The target was an acetyltransferase (GNAT) family protein from Alphaproteobacteria.

Target sequence: MLQIVSTAERPDLVATTARWRWAAFFQDVMSLEEMIAMEAEAANDELLPTVLVLLEDEEPVGMVALCLDDLDGRPDVNPWLAGLYVADAHRGKGYARRLITALESLAARAGIKRLSLYTASAIELYRKAGWSGVESFSKDSDTYWIMQKSL

Starting minibinder: VKPPSPERLRRYERTLERIVAEAAERSRRRGRPLSPERAERIAVFQILLQLVKDGFPGAARALVEDFAAALRAR

Structure prediction before any mutation:
């Protein structure tokens, strides 16, 4: 029913994760074909970065990433949970929480002791998942929080 | 639109160095060599994501063009 896989295990999913990122942030920067090619060139079986995809009956419904340096100038809080996304049609099913838990488990198995993220709008989602806000900052007139979880 | 400051560009270079170093460390533990070219491609993609999130789409486009040209030259 539900499966969580990496794009290293399933390289065919790179076109989907690239399309989601492209639609969200990159339409003015490059073509979708360029985005797919660049993400495919970055795909690897190393832990950092890793992209996880949630499948519902083989349908990709969301993603999350483990990476270095998601926020510029903060190497002190590496590594990061980043890129959490659930397709609109599949929201409200607890899928964001499943992706968060899967990334935490992956990181813990690899010996990572702490994860960070930053968010302006999803603070309660992460707090309910056991993350704590540790520092706030302003970006583009919004207040963001760096949140962390010990693994 | 505006280019990244020299200070910010140095921080992106440090991101490249950290990603390459992390990949090399894990490759050594696993006994599997990681090519420098693959480590560089990983780093370039992360820097591309940072440039767009930091509000530098022109620099991001230039990076895409440089990367594509480097691949074709091989």
């Amino acid at each position: 029913m539900l499966q969580i896989v990496s794009t290293a295990e399933r390289p065919d999913l790179v076109a989907t994760t690239a399309r989601w990122r492209w639609a969200a942030f990159f339409q003015d920067v490059m073509s979708l074909e360029e985005m797919i090619a660049m993400e495919a060139e970055a795909a690897n079986d190393e832990l950092l970065p890793t992209v996880l995809v949630l499948l519902e009956d083989e349908e990709p419904v969301g993603m999350v990433a483990l990476c270095l340096d998601d926020l510029d100038g903060r190497p002190d809080v590496n590594p990061w949970l980043a890129g959490l996304y659930v397709a609109d049609a599949h929201r409200g099913k607890g899928y964001a929480r499943r992706l968060i838990t899967a990334l935490e488990s992956l990181a813990a198995r690899a010996g990572i002791k702490r994860l960070s993220l930053y968010t302006a709008s999803a603070i309660e989602l992460y707090r309910k998942a056991g993350w704590s806000g540790v520092e706030s900052f302003s970006k583009d007139s919004d207040t963001y929080w760096i949140m962390q979880k010990s693994l | 639109v505006k280019p990244p400051s020299p200070e910010r560009l140095r921080r992106y270079e440090r991101t490249l160095e950290r990603i390459v170093a992390e990949a090399a460390e894990r490759s050594r533990r696993r006994g599997r060599p990681l090519s420098p070219e693959r480590a560089e491609r990983i780093a370039v993609f992360q820097i591309l994501l940072q440039l767009v999130k930091d509000g530098f789409p022109g620099a991001a486009r230039a990076l895409v063009e440089d990367f594509a040209a480097a691949l074709r030259a091989r």

All structures and effects on binding here are a prediction model's presumably reasonable guesses, not measurements.

The first candidate was F45Y+L48A+L49S+Q50R, all in the binder's second helix. Phe45 had rested against the target's Arg21, Met35, Met38, Glu39 and Ala42, Leu48 against its Met30 and Met38, and Leu49 against its Phe26, while Gln50 hydrogen-bonded to its Asp69 backbone. With these mutations, the binder ended up with far worse predicted binding and no reliable placement on the target. Shrinking both leucines may have removed hydrophobic packing, though no mutation was tested alone.

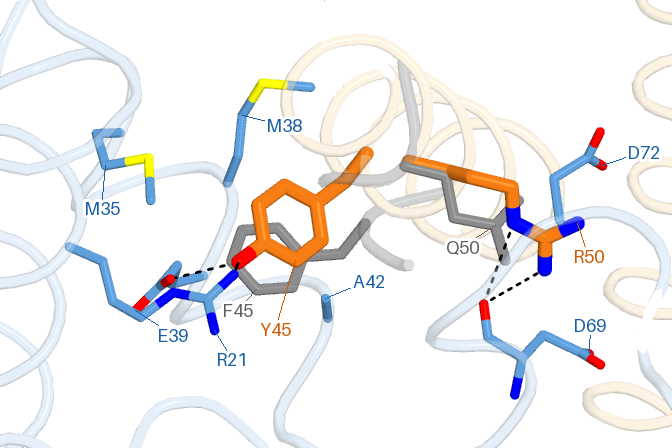
F45Y and Q50R near target Met35, Met38 and Asp69, with old side chains gray, new ones orange and target residues blue. These views use one predicted model apiece and draw its polar contacts as dashes; a bond that most other predictions lack is treated as absent in the text.

R11E, in the first helix, replaced an arginine that formed a salt bridge with target Asp72. Here the mutation lowered predicted binding, and the model could not settle on a complex. Reversing the charge probably turned attraction into repulsion.

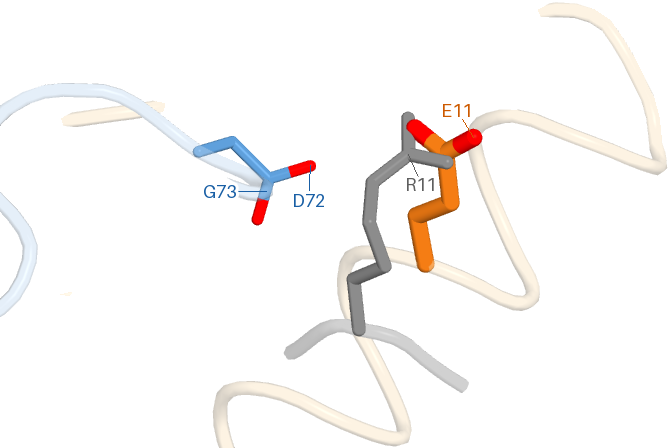
R11E beside target Asp72 and Gly73.

One turn away, R8Y changed another arginine that lay against target Asp72 and paired with its charge. Following R8Y, predicted binding was greatly reduced, leaving the binder's position uncertain. Tyrosine can donate a hydrogen bond, but it lacks the positive charge this acidic spot seemed to prefer.

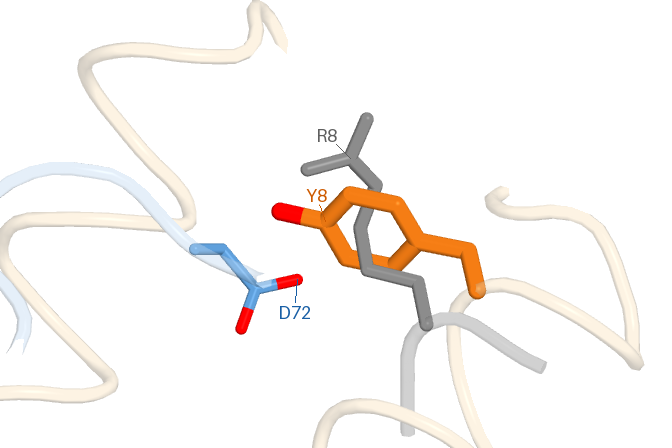
R8Y beside target Asp72.

Next came Y12L+I42L+F45W+Q46E. Besides the binder's Phe45, it changed Tyr12, which touched target Asp72, Ile42, which touched target Ala42, Asn44 and Pro49, and Gln46, which hydrogen-bonded to the target's Leu68 backbone. The binder ended up binding far worse in the model, with no dependable arrangement. An oversized tryptophan or an extra acid facing an acidic surface could each have contributed.

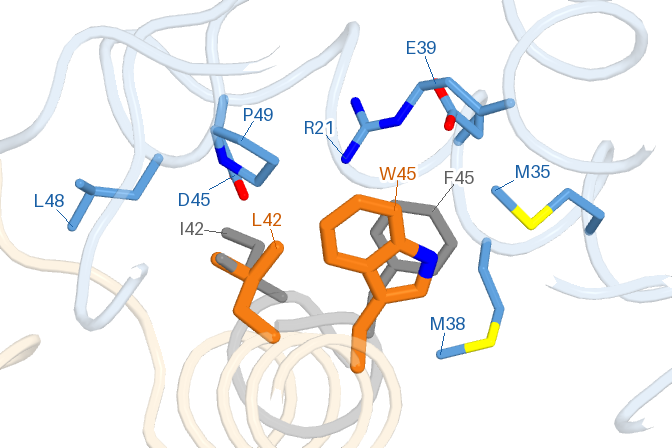
F45W and I42L among target Met35, Met38, Leu48 and Pro49.

R11P+I42T+L49Y+K53T revisited the binder's Arg11, Ile42 and Leu49 and also replaced Lys53, which paired with target Asp70 and made a backbone hydrogen bond to target Lys139. Here the combination sharply lowered predicted binding, and no trustworthy complex emerged. Lost positive charges and a proline within a helix were both plausible causes.

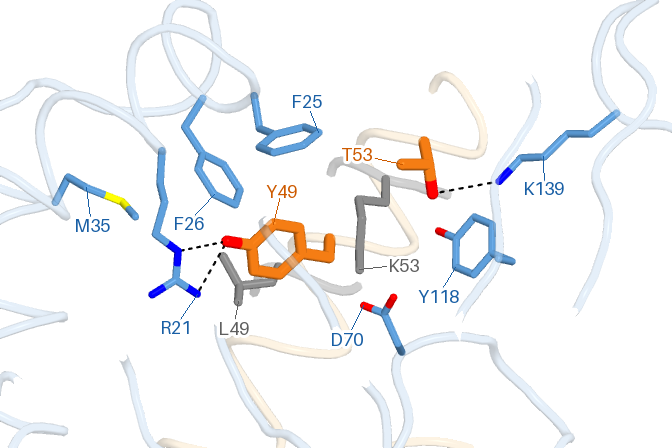
L49Y and K53T near target Phe26, Asp70 and Lys139.

In the loop after the binder's first helix, R32S replaced the salt-bridge partner of target Asp45. Following R32S, computed binding was reduced, and the docking became uncertain. The starting design, still the parent, may have depended on that charge pair.

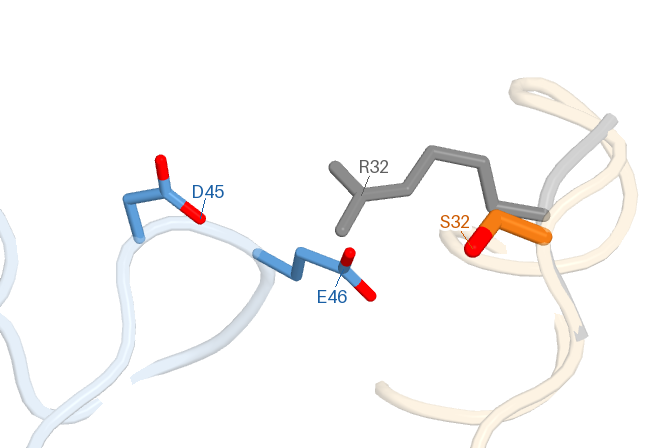
R32S near target Asp45 and Glu46.

Q50L put leucine in place of the second-helix glutamine that hydrogen-bonded to the target's Asp69 backbone. As for this candidate, it ended up with far better predicted binding and became the parent. Leu50 settled against target Asp70 and Leu71, suggesting that this acidic stretch offered nonpolar surface worth more than the hydrogen bond. Burying leucine also avoids the cost of stripping water from an amide.

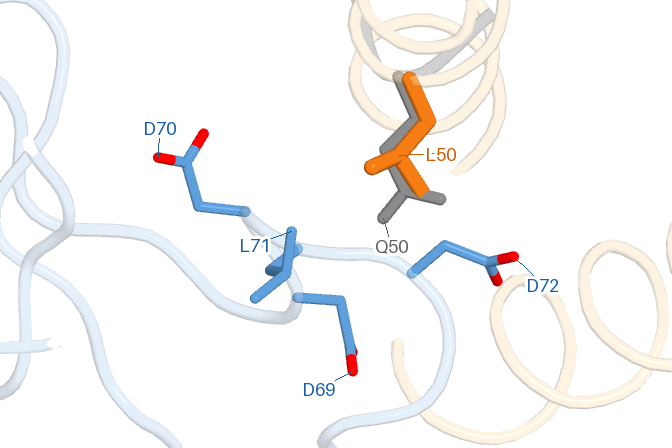
Q50L beside target Asp69, Asp70, Leu71 and Asp72.

On that new parent, R32N again removed the loop arginine paired with target Asp45. Here the mutation kept predicted binding about steady and was not retained. Asn32 only grazed target Asp45 and Glu46. Perhaps Leu50 had made the salt bridge dispensable, or asparagine suited the loop better than serine.

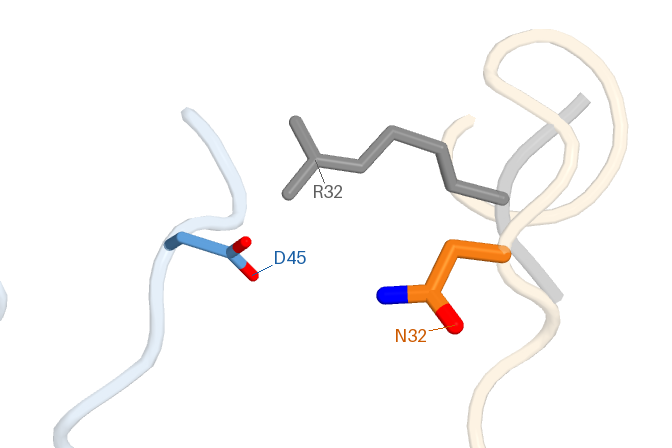
R32N near target Asp45.

V20A trimmed a first-helix valine that had no consistent contact with the target. Following V20A, predicted binding was enhanced, and the mutation was carried forward. Ala20 also stayed off the interface, but binder Ser27 gained a backbone hydrogen bond to target Glu46. The smaller residue may have let the helix settle differently.

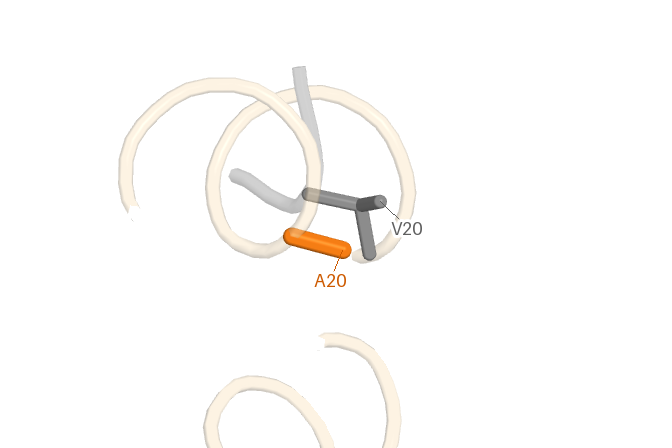
V20A, with no target residue close enough to draw.

P57K replaced a third-helix proline that brushed target Val29. The binder ended up binding about as well as before in the model, so the parent stayed. Lys57 leaned on target Asp28 and Val29 and formed a salt bridge with the aspartate. Such pairs often gain little when water competes for both charges, which may have applied here.

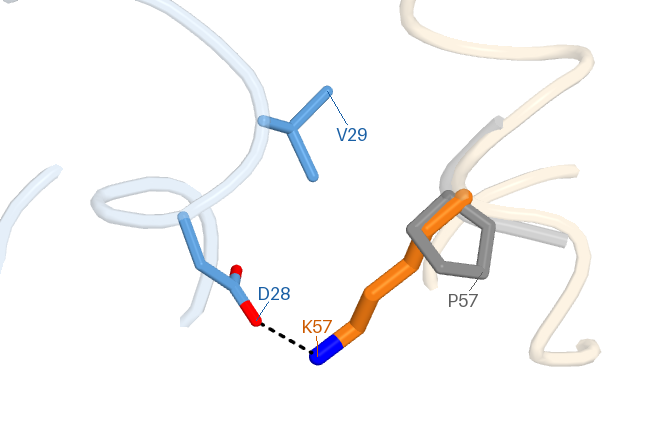
P57K beside target Asp28 and Val29.

I19Y enlarged a first-helix residue that rested on target Leu68. Here the mutation lowered predicted binding substantially. Tyr19 still reached that leucine, but binder Glu22, Arg26 and Ser27 lost their respective contacts with target Leu68, Leu47 and Glu46. The bulky ring probably nudged the helix away.

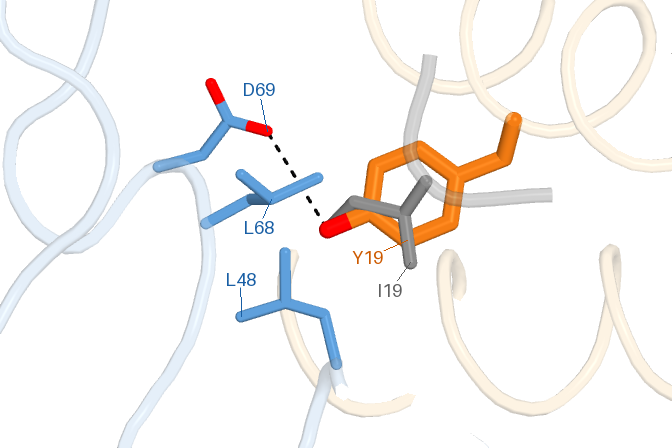
I19Y near target Leu48, Leu68 and Asp69.

Further along that helix, E22P replaced a glutamate lying against target Leu48 and Leu68. Following E22P, modelled binding was greatly reduced. Pro22 made no lasting contact, binder Arg26 left target Leu47, and binder Val52 left target Val29. Proline cannot donate a backbone hydrogen bond and may have distorted the helix.

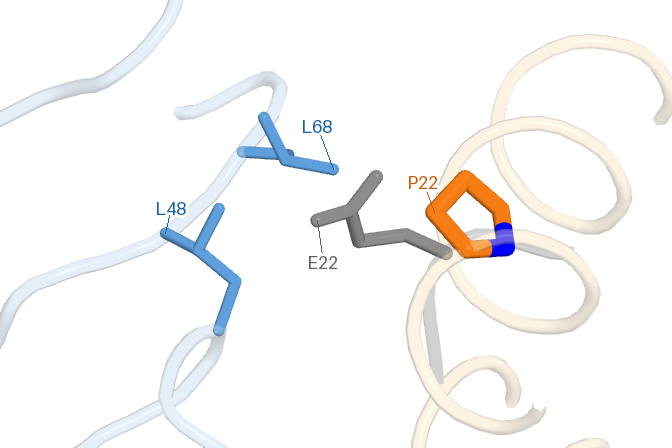
E22P near target Leu48 and Leu68.

L50K put a charge where the parent's leucine touched target Leu71. As for L50K, the binder ended up with worse predicted binding. Lys50 hydrogen-bonded to the target's Asp69 backbone, as glutamine had, while contacts elsewhere shifted. Even among aspartates, this position apparently preferred a hydrophobic side chain.

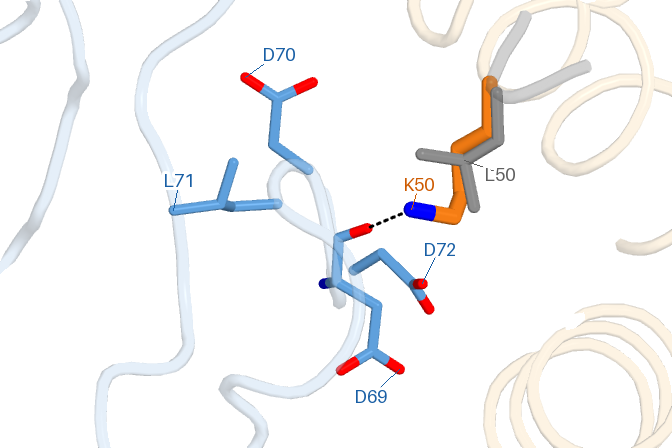
L50K beside target Asp69, Asp70, Leu71 and Asp72.

E40R+Q46N+L48V+A68N spanned the binder's second and third helices. Its Glu40 and Ala68 had no regular partners, Gln46 now hydrogen-bonded to the target's Asp69 backbone, and Leu48 touched target Phe26, Met30 and Met38. Here the set raised predicted binding, and all four mutations joined the parent.

Asn46 bonded to the backbones of target Leu68 and Asp69, and Asn68 to target Glu34. Val48 kept only target Met38, and Arg40 found no steady partner. The added hydrogen bonds or a more positive overall charge could have helped, but their effects could not be separated.

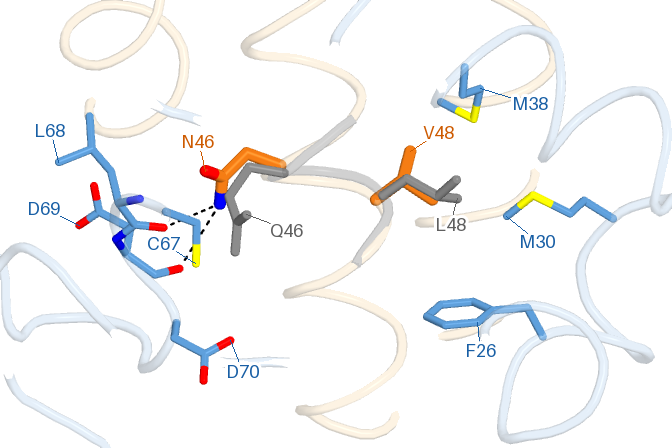
L48V and Q46N near target Phe26, Met38, Leu68 and Asp69.

N46Q+V48L+L50Q+L63A restored three starting residues and shortened binder Leu63, which lay off the interface. In the parent, Asn46 held the target's backbone, Val48 touched its Met38, and Leu50 its Leu71 and Asp72. Following these mutations, predicted binding was greatly reduced. Gln46 kept the bond to target Leu68 alone, Leu48 regained target Phe26, and Gln50 returned to the target's Asp69 backbone. Given the earlier single mutations, losing Leu50 probably explained much of the drop.

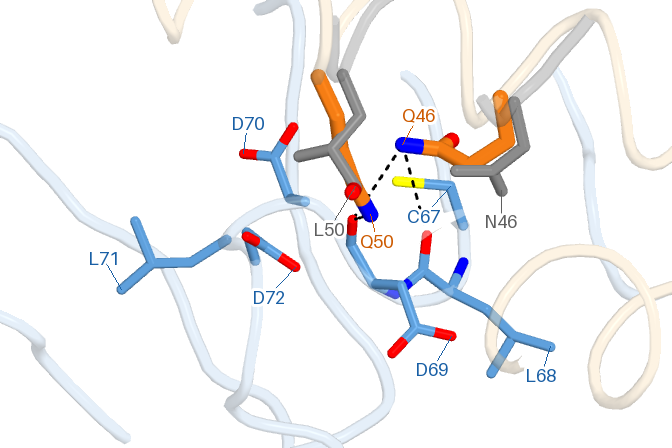
L50Q and N46Q near target Leu68, Asp69, Leu71 and Asp72.

R30T removed a first-helix arginine that hydrogen-bonded to the backbone of target Asp45 and paired with target Glu46. The binder ended up with about the same expected binding, and the parent was kept. Thr30 made no stable contact, and binder Arg74 lost its salt bridge to target Glu41, so these interactions seemed to contribute little.

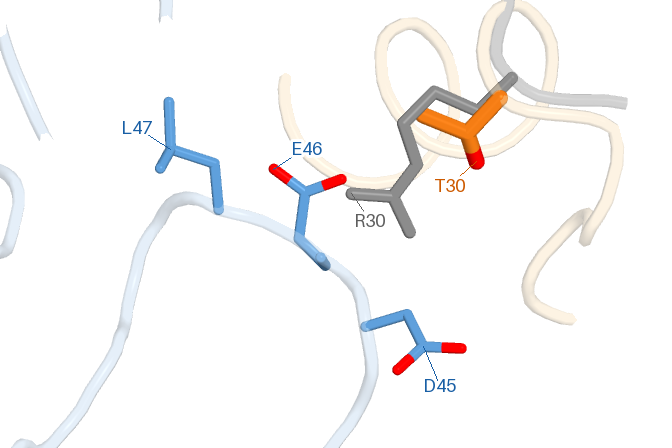
R30T near target Asp45, Glu46 and Leu47.

E22L returned to the binder's Glu22, which by now only skimmed target Leu68. Here the mutation steeply lowered predicted binding. Leu22 scarcely reached target Leu48 and Leu68, and contacts were reshuffled along the first helix. Leucine suits helices, so with both replacements faring poorly, glutamate itself may have mattered. The contacts did not show why.

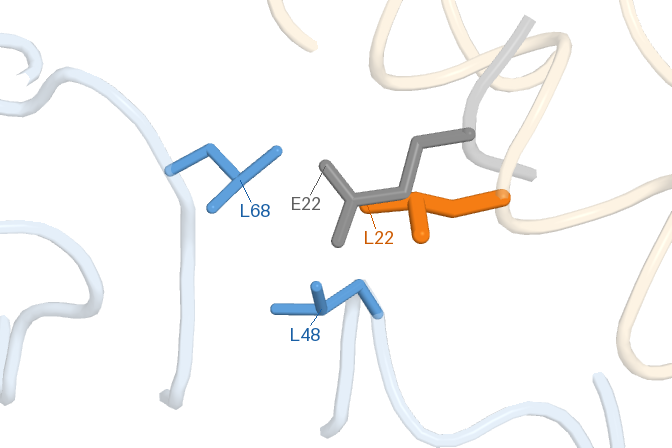
E22L near target Leu48 and Leu68.

Y12W+V48G+D54L+F67I reached across the binder. Tyr12 had touched target Asp72, with binder Asp54 close to that same negative charge. Val48 had met target Met38, and Phe67 had covered target Ala37, Met38 and Glu41. Following these mutations, computed binding was greatly reduced, with no convincing bound structure. Any relief from charge repulsion was perhaps outweighed by a helix-loosening glycine and poorer packing around the methionine.

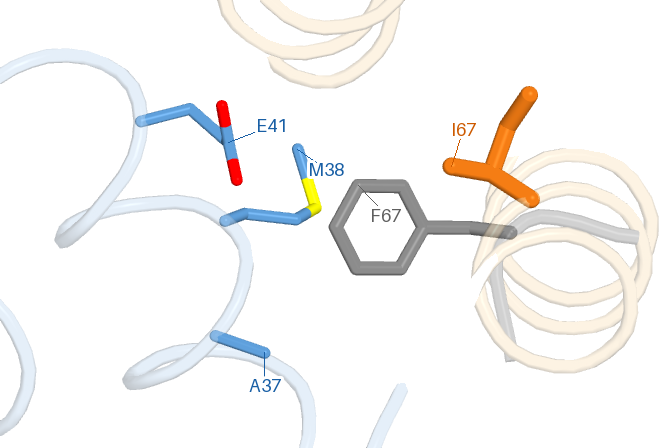
F67I near target Ala37, Met38 and Glu41.

The best design overall carried V20A+E40R+Q46N+L48V+Q50L+A68N. It had a confidently modelled interface and was predicted to bind far better than the start.

Final sequence: VKPPSPERLRRYERTLERIAAEAAERSRRRGRPLSPERARRIAVFNIVLLLVKDGFPGAARALVEDFNAALRAR

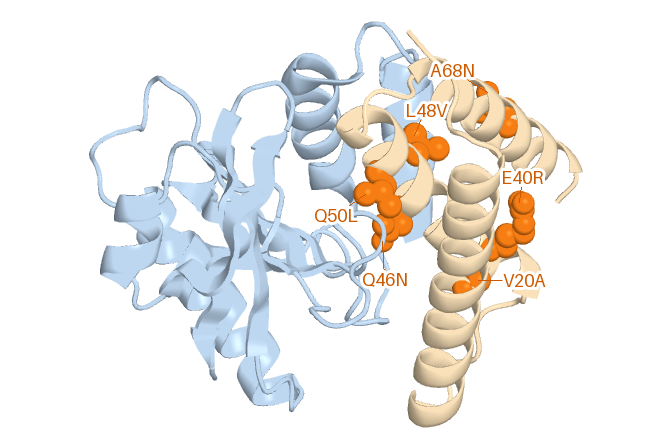
The final complex, with the target pale blue, the binder pale orange and side chains that differ from the start as orange spheres.

For this target, the predictions favored hydrophobic packing flanked by positive charge. The clearest preference was for leucine at binder position 50, against target Leu71, over glutamine or lysine. The binder's Phe45, Val48, Leu49, Val52, Val64 and Phe67 covered the patch around target Phe26, Met30, Met35 and Met38, though none was tested alone. Arginines at binder positions 8 and 11, facing target Asp72, appeared important, whereas those at 30 and 32 were replaceable in later parents. The model also favored a small alanine at binder position 20 and, as a group, Arg40, Val48 and hydrogen-bonding asparagines at 46 and 68.

Along the binder's first helix, the predictions favored keeping Ile19 and Glu22 near target Leu68, and avoiding a bulky ring at 19, proline or leucine at 22, and an acid at 11.